# Shaping a minibinder for an Asp23/Gls24 family protein

The target is an Asp23/Gls24 family envelope stress response protein from Micrococcales, possibly a single domain of it. Its site is mostly strands, bordered by helix and loops and rich in small and aliphatic residues. All structures and binding effects here are computed predictions, not experimental findings.

Target sequence: MPSYRVTAAIGLLQPGVAAPDVLPQAVAVAESMTTVEAHDVAVVRGQARVTVRFQADDDQTARRVGWAVLARLDELADISGRSVTRRFGSRWYPVRAQT

The 94-residue starting binder, and first incumbent: GSFTFEEIDRLFEEALKGFNDWAEREISSGKLKSEEAKRRFKERLAKRAKDIFNSFVYLLDFNPDKEKAERRRRRIKRELEESVEKYAEKAERQ

Backbone model:
């Protein structure tokens, strides 16, 4: 089954949101829809980026999962740098918006 | 995963260096001649600094030692503000 990744940079937290709760809530959304393979927080170009890696049968399903995760993150914090990518071998490629 | 305060300090040094390097390149580009170009650059300075600051506030909030976190938050804010002012002034001299 193909691997996908949804990523966003975390900015200002919404009032009442504790930082340790952000990634678990995003992961919970993904877990409600599919298998989550991994998740983490890393610093990239000075911004804290959260990533959730998950399985989907195709790009359409992956977009649905990715958008649901991003929508949850957007409720918790200002986010930027939104992306959904698909793994091919050792590399990750953008999943295009449906046209 | 969480970050230790030492890791956050190192990551901030890298982020600040990247911010300063970017600002120096923009100023040296020769493209900051008009008042509009200078204004847009100052807006980008402020936005990038704010994005870095908010990300580091998020990272610091993982740690239960609030006194150490608050000291770092204040230092990070001060250093970013100093860099923004420095480069805004440099841009005006173009």
């Amino acid at each position: 089954m193909p691997s996908y990744r949804v990523t966003a940079a975390i900015g200002l937290l919404q009032p009442g949101v504790a930082a340790p709760d952000v990634l678990p809530q995003a992961v919970a959304v993904a877990e409600s829809m599919t298998t989550v393979e991994a998740h983490d927080v890393a610093v990239v170009r000075g911004q804290a980026r959260v990533t959730v890696r998950f399985q989907a049968d195709d790009d359409q399903t992956a977009r649905r999962v990715g958008w649901a995760v991003l929508a949850r993150l957007d409720e918790l914090a200002d986010i930027s740098g939104r992306s959904v990518t698909r793994r091919f071998g050792s590399r990750w490629y953008p999943v295009r918006a449906q046209t | 995963g969480s970050f230790t305060f030492e890791e956050i300090d190192r990551l901030f040094e890298e982020a600040l260096k990247g911010f300063n390097d970017w600002a120096e390149r923009e100023i040296s580009s020769g493209k900051l001649k008009s008042e509009e170009a200078k204004r847009r650059f100052k807006e980008r300075l402020a936005k990038r600094a704010k994005d870095i600051f908010n990300s580091f506030v998020y990272l610091l909030d993982f740690n239960p030692d609030k006194e150490k976190a608050e000291r770092r938050r204040r230092r990070i804010k001060r250093e970013l503000e100093e860099s923004v002012e420095k480069y805004a002034e440099k841009a005006e001299r173009q």

Target residues are identified as such; all others are the binder's.

## Along the target's strands

Is isoleucine in place of Phe3, a loop residue resting on target Val41, expected to enhance or reduce affinity? It is expected to reduce it, so the incumbent stays. Ile3 makes no lasting target contact, perhaps because it lacks the ring's reach.

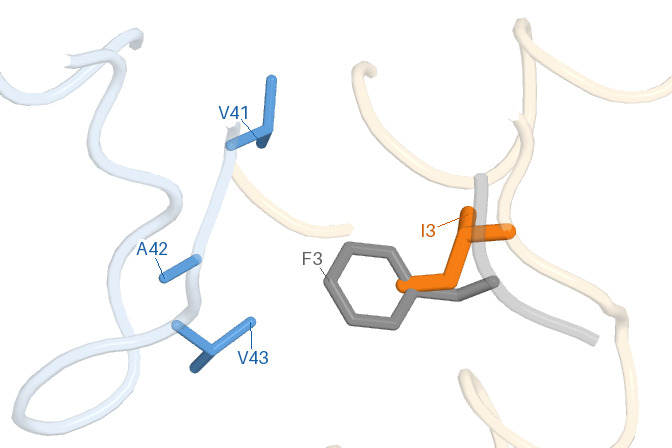
Isoleucine (orange) in place of Phe3 (gray), beside target Val41, Ala42 and Val43 (blue). Dashes in these pictures mark polar contacts in a single prediction; the text goes by what most predictions agree on, which may be fewer bonds.

Ile52 lies against target Gly46, and Phe56 grazes target Val43 and Gly46. Do leucine in place of Ile52 and tyrosine in place of Phe56 raise, lower or preserve binding? Together they are predicted to lower it. Tyr56 hydrogen-bonds to the backbone of target Gly46, and Gly1 and Phe3 gain contacts. Those gains may be outweighed as Leu52 sits loosely and Asp61 loses its hydrogen bond to target Ala19.

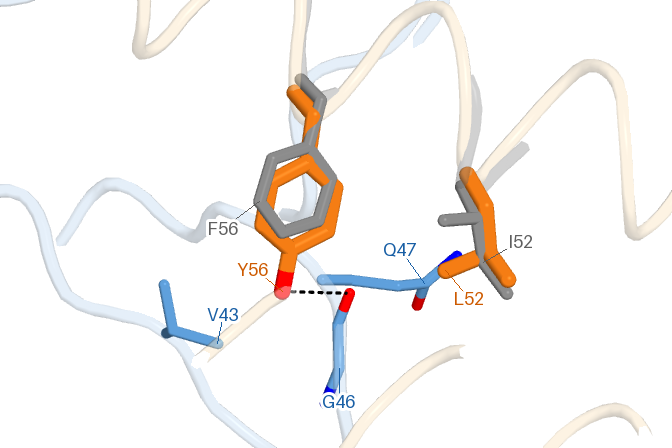
Leucine and tyrosine in place of Ile52 and Phe56, near target Val43, Gly46 and Gln47.

How does leucine in place of Ile52 alone, against target Gly46, change affinity? Predicted affinity falls sharply. Leu52 only skims that glycine, suggesting that isoleucine's branching fits better and that Tyr56 softens the loss in the previous mutant.

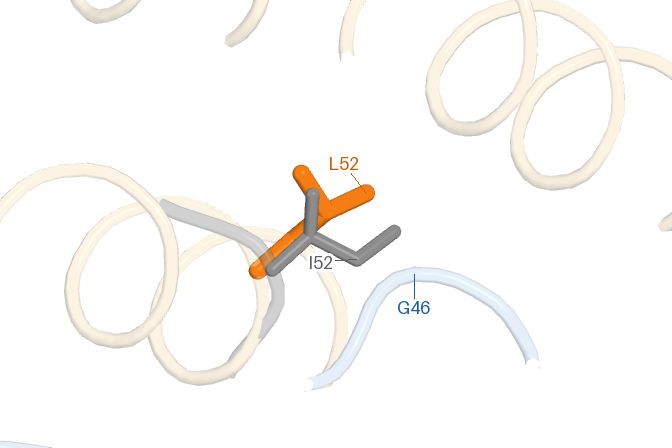
Leucine in place of Ile52, beside target Gly46.

## The binder's helical face

Ala15 brushes target Gly46, while Asp61 touches target Ala19 and hydrogen-bonds to its backbone. Should phenylalanine in place of Ala15, with asparagine in place of Asp61, enhance or reduce affinity? A large reduction is expected. The mutant has no reliable modelled placement. Phe15 may crowd the interface, though neither swap is tested alone.

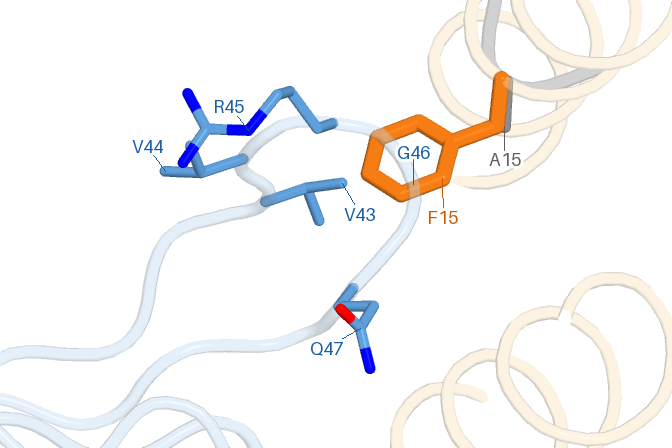
Phenylalanine in place of Ala15, overlaid on the earlier pose near target Val43 through Gln47.

Leu11 meets target Val43, and Tyr58 nestles among target Ile10, Leu13, Ala19, Val22 and Ala48. Do glutamate in place of Leu11 and asparagine in place of Tyr58 raise, lower or preserve binding? They lower predicted binding greatly, leaving the binder's position uncertain. Both put polar groups against nonpolar surface, so either could be responsible.

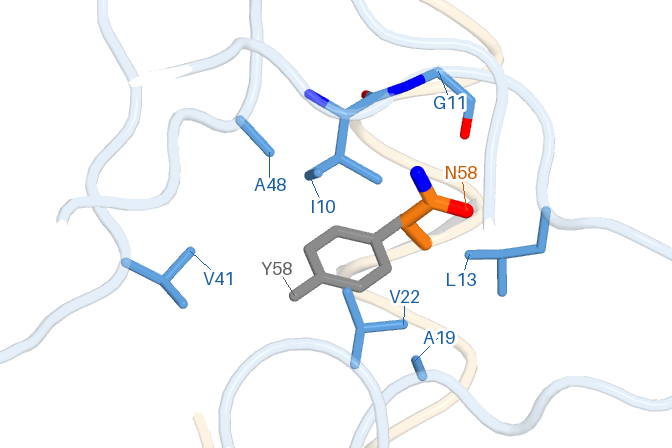
Asparagine in place of Tyr58, overlaid on the earlier pose near target Ile10, Leu13 and Val22.

How does methionine in place of Tyr58, in that same hydrophobic patch, change affinity? Computed affinity drops steeply, again without a dependable binding arrangement. Hydrophobicity alone seems insufficient: a flexible chain probably cannot fill the space as a flat ring does.

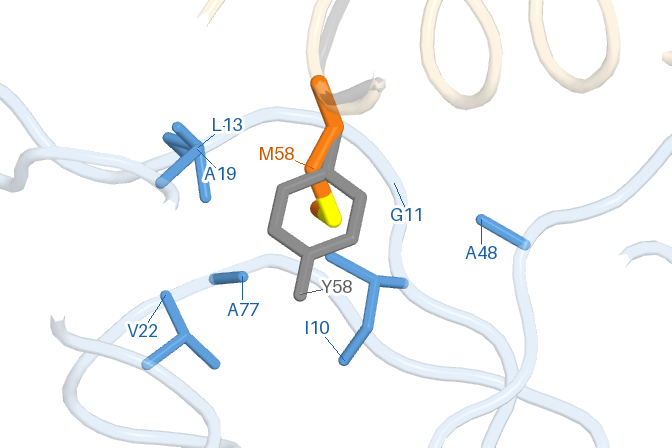
Methionine in place of Tyr58, overlaid on the earlier pose near target Ile10, Ala19 and Ala48.

Ser55 hydrogen-bonds to the backbones of target Ile10 and Ala48 and sits against target Gln47 and Ala48. Is valine in its place expected to enhance or reduce affinity? It is expected to reduce it severely, and no convincing complex emerges. Valine lacks the hydroxyl that likely bridges the two strands, and may also be too bulky.

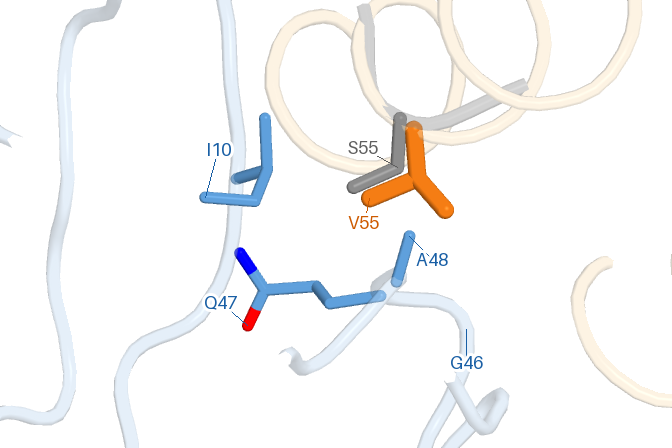
Valine in place of Ser55, overlaid on the earlier pose near target Ile10, Gln47 and Ala48.

Does arginine in place of both Phe3, on target Val41, and Asp61, bonded to target Ala19, raise, lower or preserve binding? It lowers modelled binding markedly. Arg3 trades packing for a hydrogen bond to the backbone of target Val41, while Arg61 touches target Ala19 without one. Long, charged chains may suit these nonpolar spots poorly, but their separate effects are unknown.

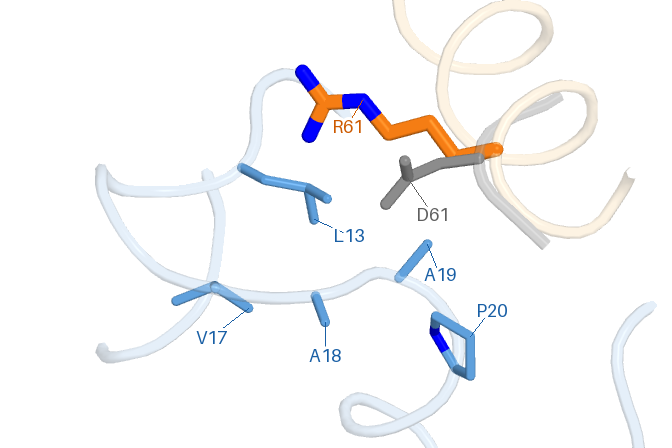
Arginine in place of Asp61, near target Leu13, Ala19 and Pro20.

How do methionine in place of Leu11, on target Val43, and glutamate in place of Asp61, on target Ala19, change affinity? Predicted affinity is about the same, and the incumbent stays. Met11 keeps leucine's contact, Glu61 only grazes the target, and Asp51 settles against target Gln47. The hydrogen bond from Asp61 may therefore be dispensable.

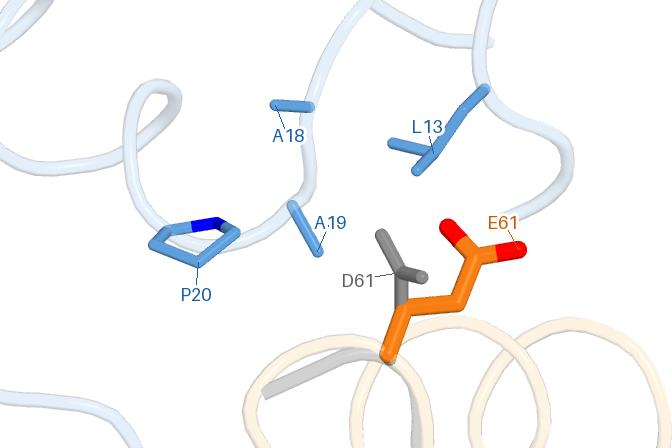
Glutamate in place of Asp61, near target Leu13, Ala19 and Pro20.

Should serine in place of Phe56, which merely brushes target Val43 and Gly46, enhance or reduce affinity? A large reduction is expected. Ser56 has no stable target contact, and Ile52 leaves target Gly46, although Leu59 gains target Val43. The ring plausibly braces its neighbours.

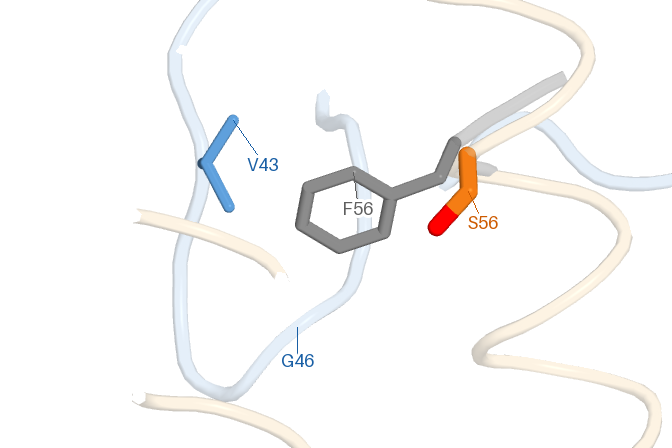
Serine in place of Phe56, near target Val43 and Gly46.

## The rim of the interface

Does phenylalanine in place of Asn63, a loop residue with no persistent target contact, raise, lower or preserve binding? It raises predicted binding, and this mutant replaces the starting design as the incumbent. Phe63 makes no persistent contact either, so the contacts do not explain the gain.

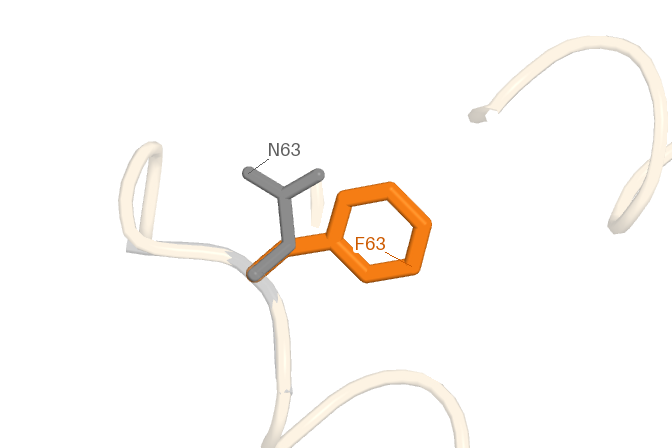
Phenylalanine in place of Asn63, with no target residue near enough to draw.

How does glycine in place of Asp61, the hydrogen-bond partner of target Ala19, change affinity? Computed affinity rises, and Gly61 joins Phe63 in the incumbent. Glycine only skims target Ala19 and Pro20, but Tyr58 now also reaches target Val50. Removing the side chain may let that ring seat more deeply.

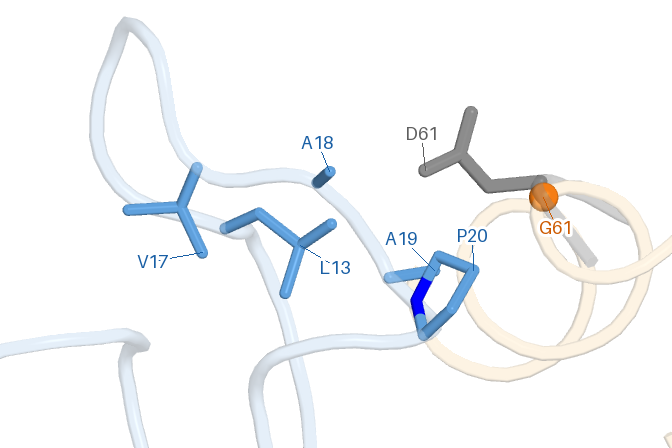
Glycine in place of Asp61, near target Leu13, Ala19 and Pro20.

Asp51 grazes target Gln47, and Phe62 rests on target Ala19 and Pro20. Are phenylalanine in place of Asp51 and methionine in place of Phe62 expected to enhance or reduce affinity? They are expected to enhance it, and both are kept. Phe51 spreads across target Ala9, Ile10, Gly11, Gln47, Ile79 and Ser80, while Met62 retains only target Ala19. Newly buried strand surface is a plausible reason, though the gain belongs to the pair.

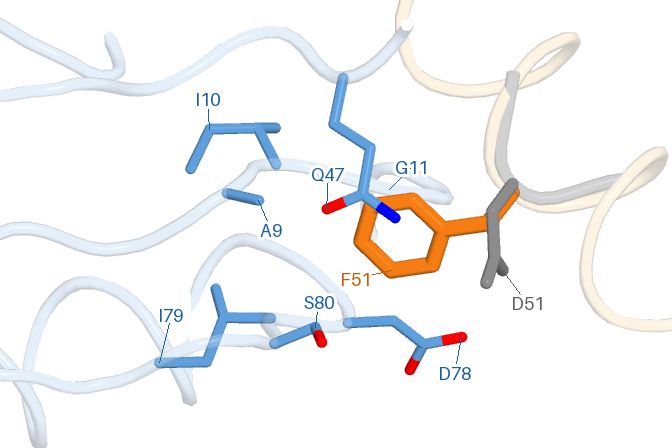
Phenylalanine in place of Asp51, near target Ala9, Ile10, Gly11, Gln47, Ile79 and Ser80.

## Around target Ala48

Does tyrosine in place of Leu59, which leans on target Ala48, raise, lower or preserve binding? It lowers predicted binding greatly. Tyr59 adds target Val41 and Val43, but Phe3, Phe51 and Ser55 lose their packing against target Val41, Ile79 and Ala48, respectively. The larger ring seems to dislodge other parts of the interface.

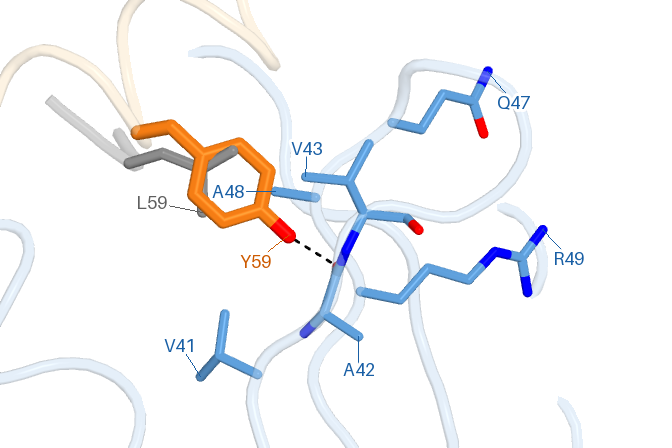
Tyrosine in place of Leu59, near target Val41, Val43 and Ala48.

How does isoleucine in place of Tyr58, whose hydrophobic patch now includes target Val50, change affinity? Modelled affinity falls sharply. Ile58 picks up target Val41 but misses target Leu13 and Val50. Contacts shift elsewhere too, with Phe3 and Leu11 losing their packing. As with methionine, an aliphatic chain appears to be a poor substitute for the ring.

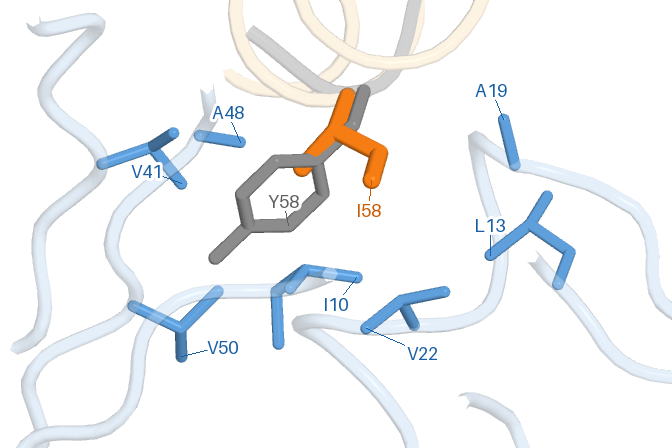
Isoleucine in place of Tyr58, with the earlier binder overlaid on the new pose, near target Leu13, Val41 and Val50.

Is isoleucine in place of Leu59, on target Ala48, expected to enhance or reduce affinity? It is expected to do neither appreciably, so Leu59 stays. Ile59 keeps the contact, while Phe3 and Phe56 gain some packing. A side chain of leucine's size apparently fits without the disruption tyrosine causes.

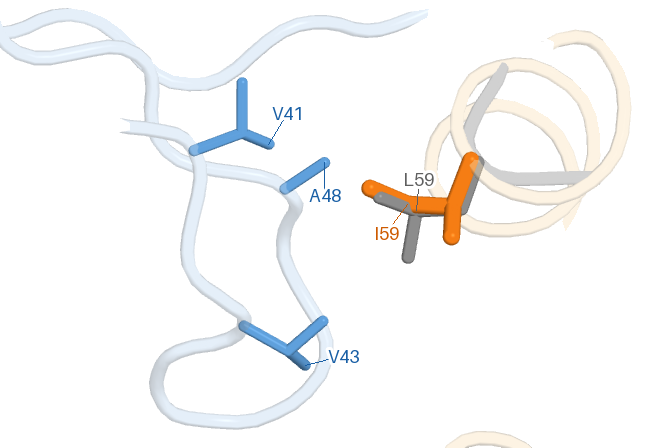
Isoleucine in place of Leu59, near target Val41, Val43 and Ala48.

## The whole interface

The best design carries Phe51, Gly61, Met62 and Phe63, and is predicted to bind far better than the start, with a confidently modelled interface.

Its sequence: GSFTFEEIDRLFEEALKGFNDWAEREISSGKLKSEEAKRRFKERLAKRAKFIFNSFVYLLGMFPDKEKAERRRRRIKRELEESVEKYAEKAERQ

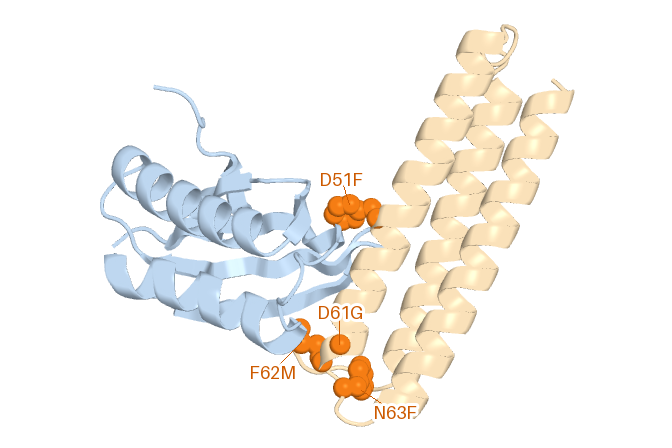
The final complex, with the target pale blue, the binder pale orange and changed side chains as orange spheres.

What does this target want from a binder? The predictions favor an interface carried by the binder's second helix, with a small hydroxyl at position 55 bonding to the target's strands and tyrosine at 58 filling the hydrophobic patch. Around these, they favor isoleucine at 52, an aromatic ring at 56, and leucine or isoleucine at 59. Phe3 and a nonpolar residue at 11 cover target Val41 and Val43.

At the rim, they favor glycine at 61, Phe51 together with Met62, and, for unclear reasons, Phe63. They disfavor losing the rings at 3, 56 or 58, valine at 55, leucine at 52 and a bulky ring at 59, where contacts gained locally come with losses elsewhere.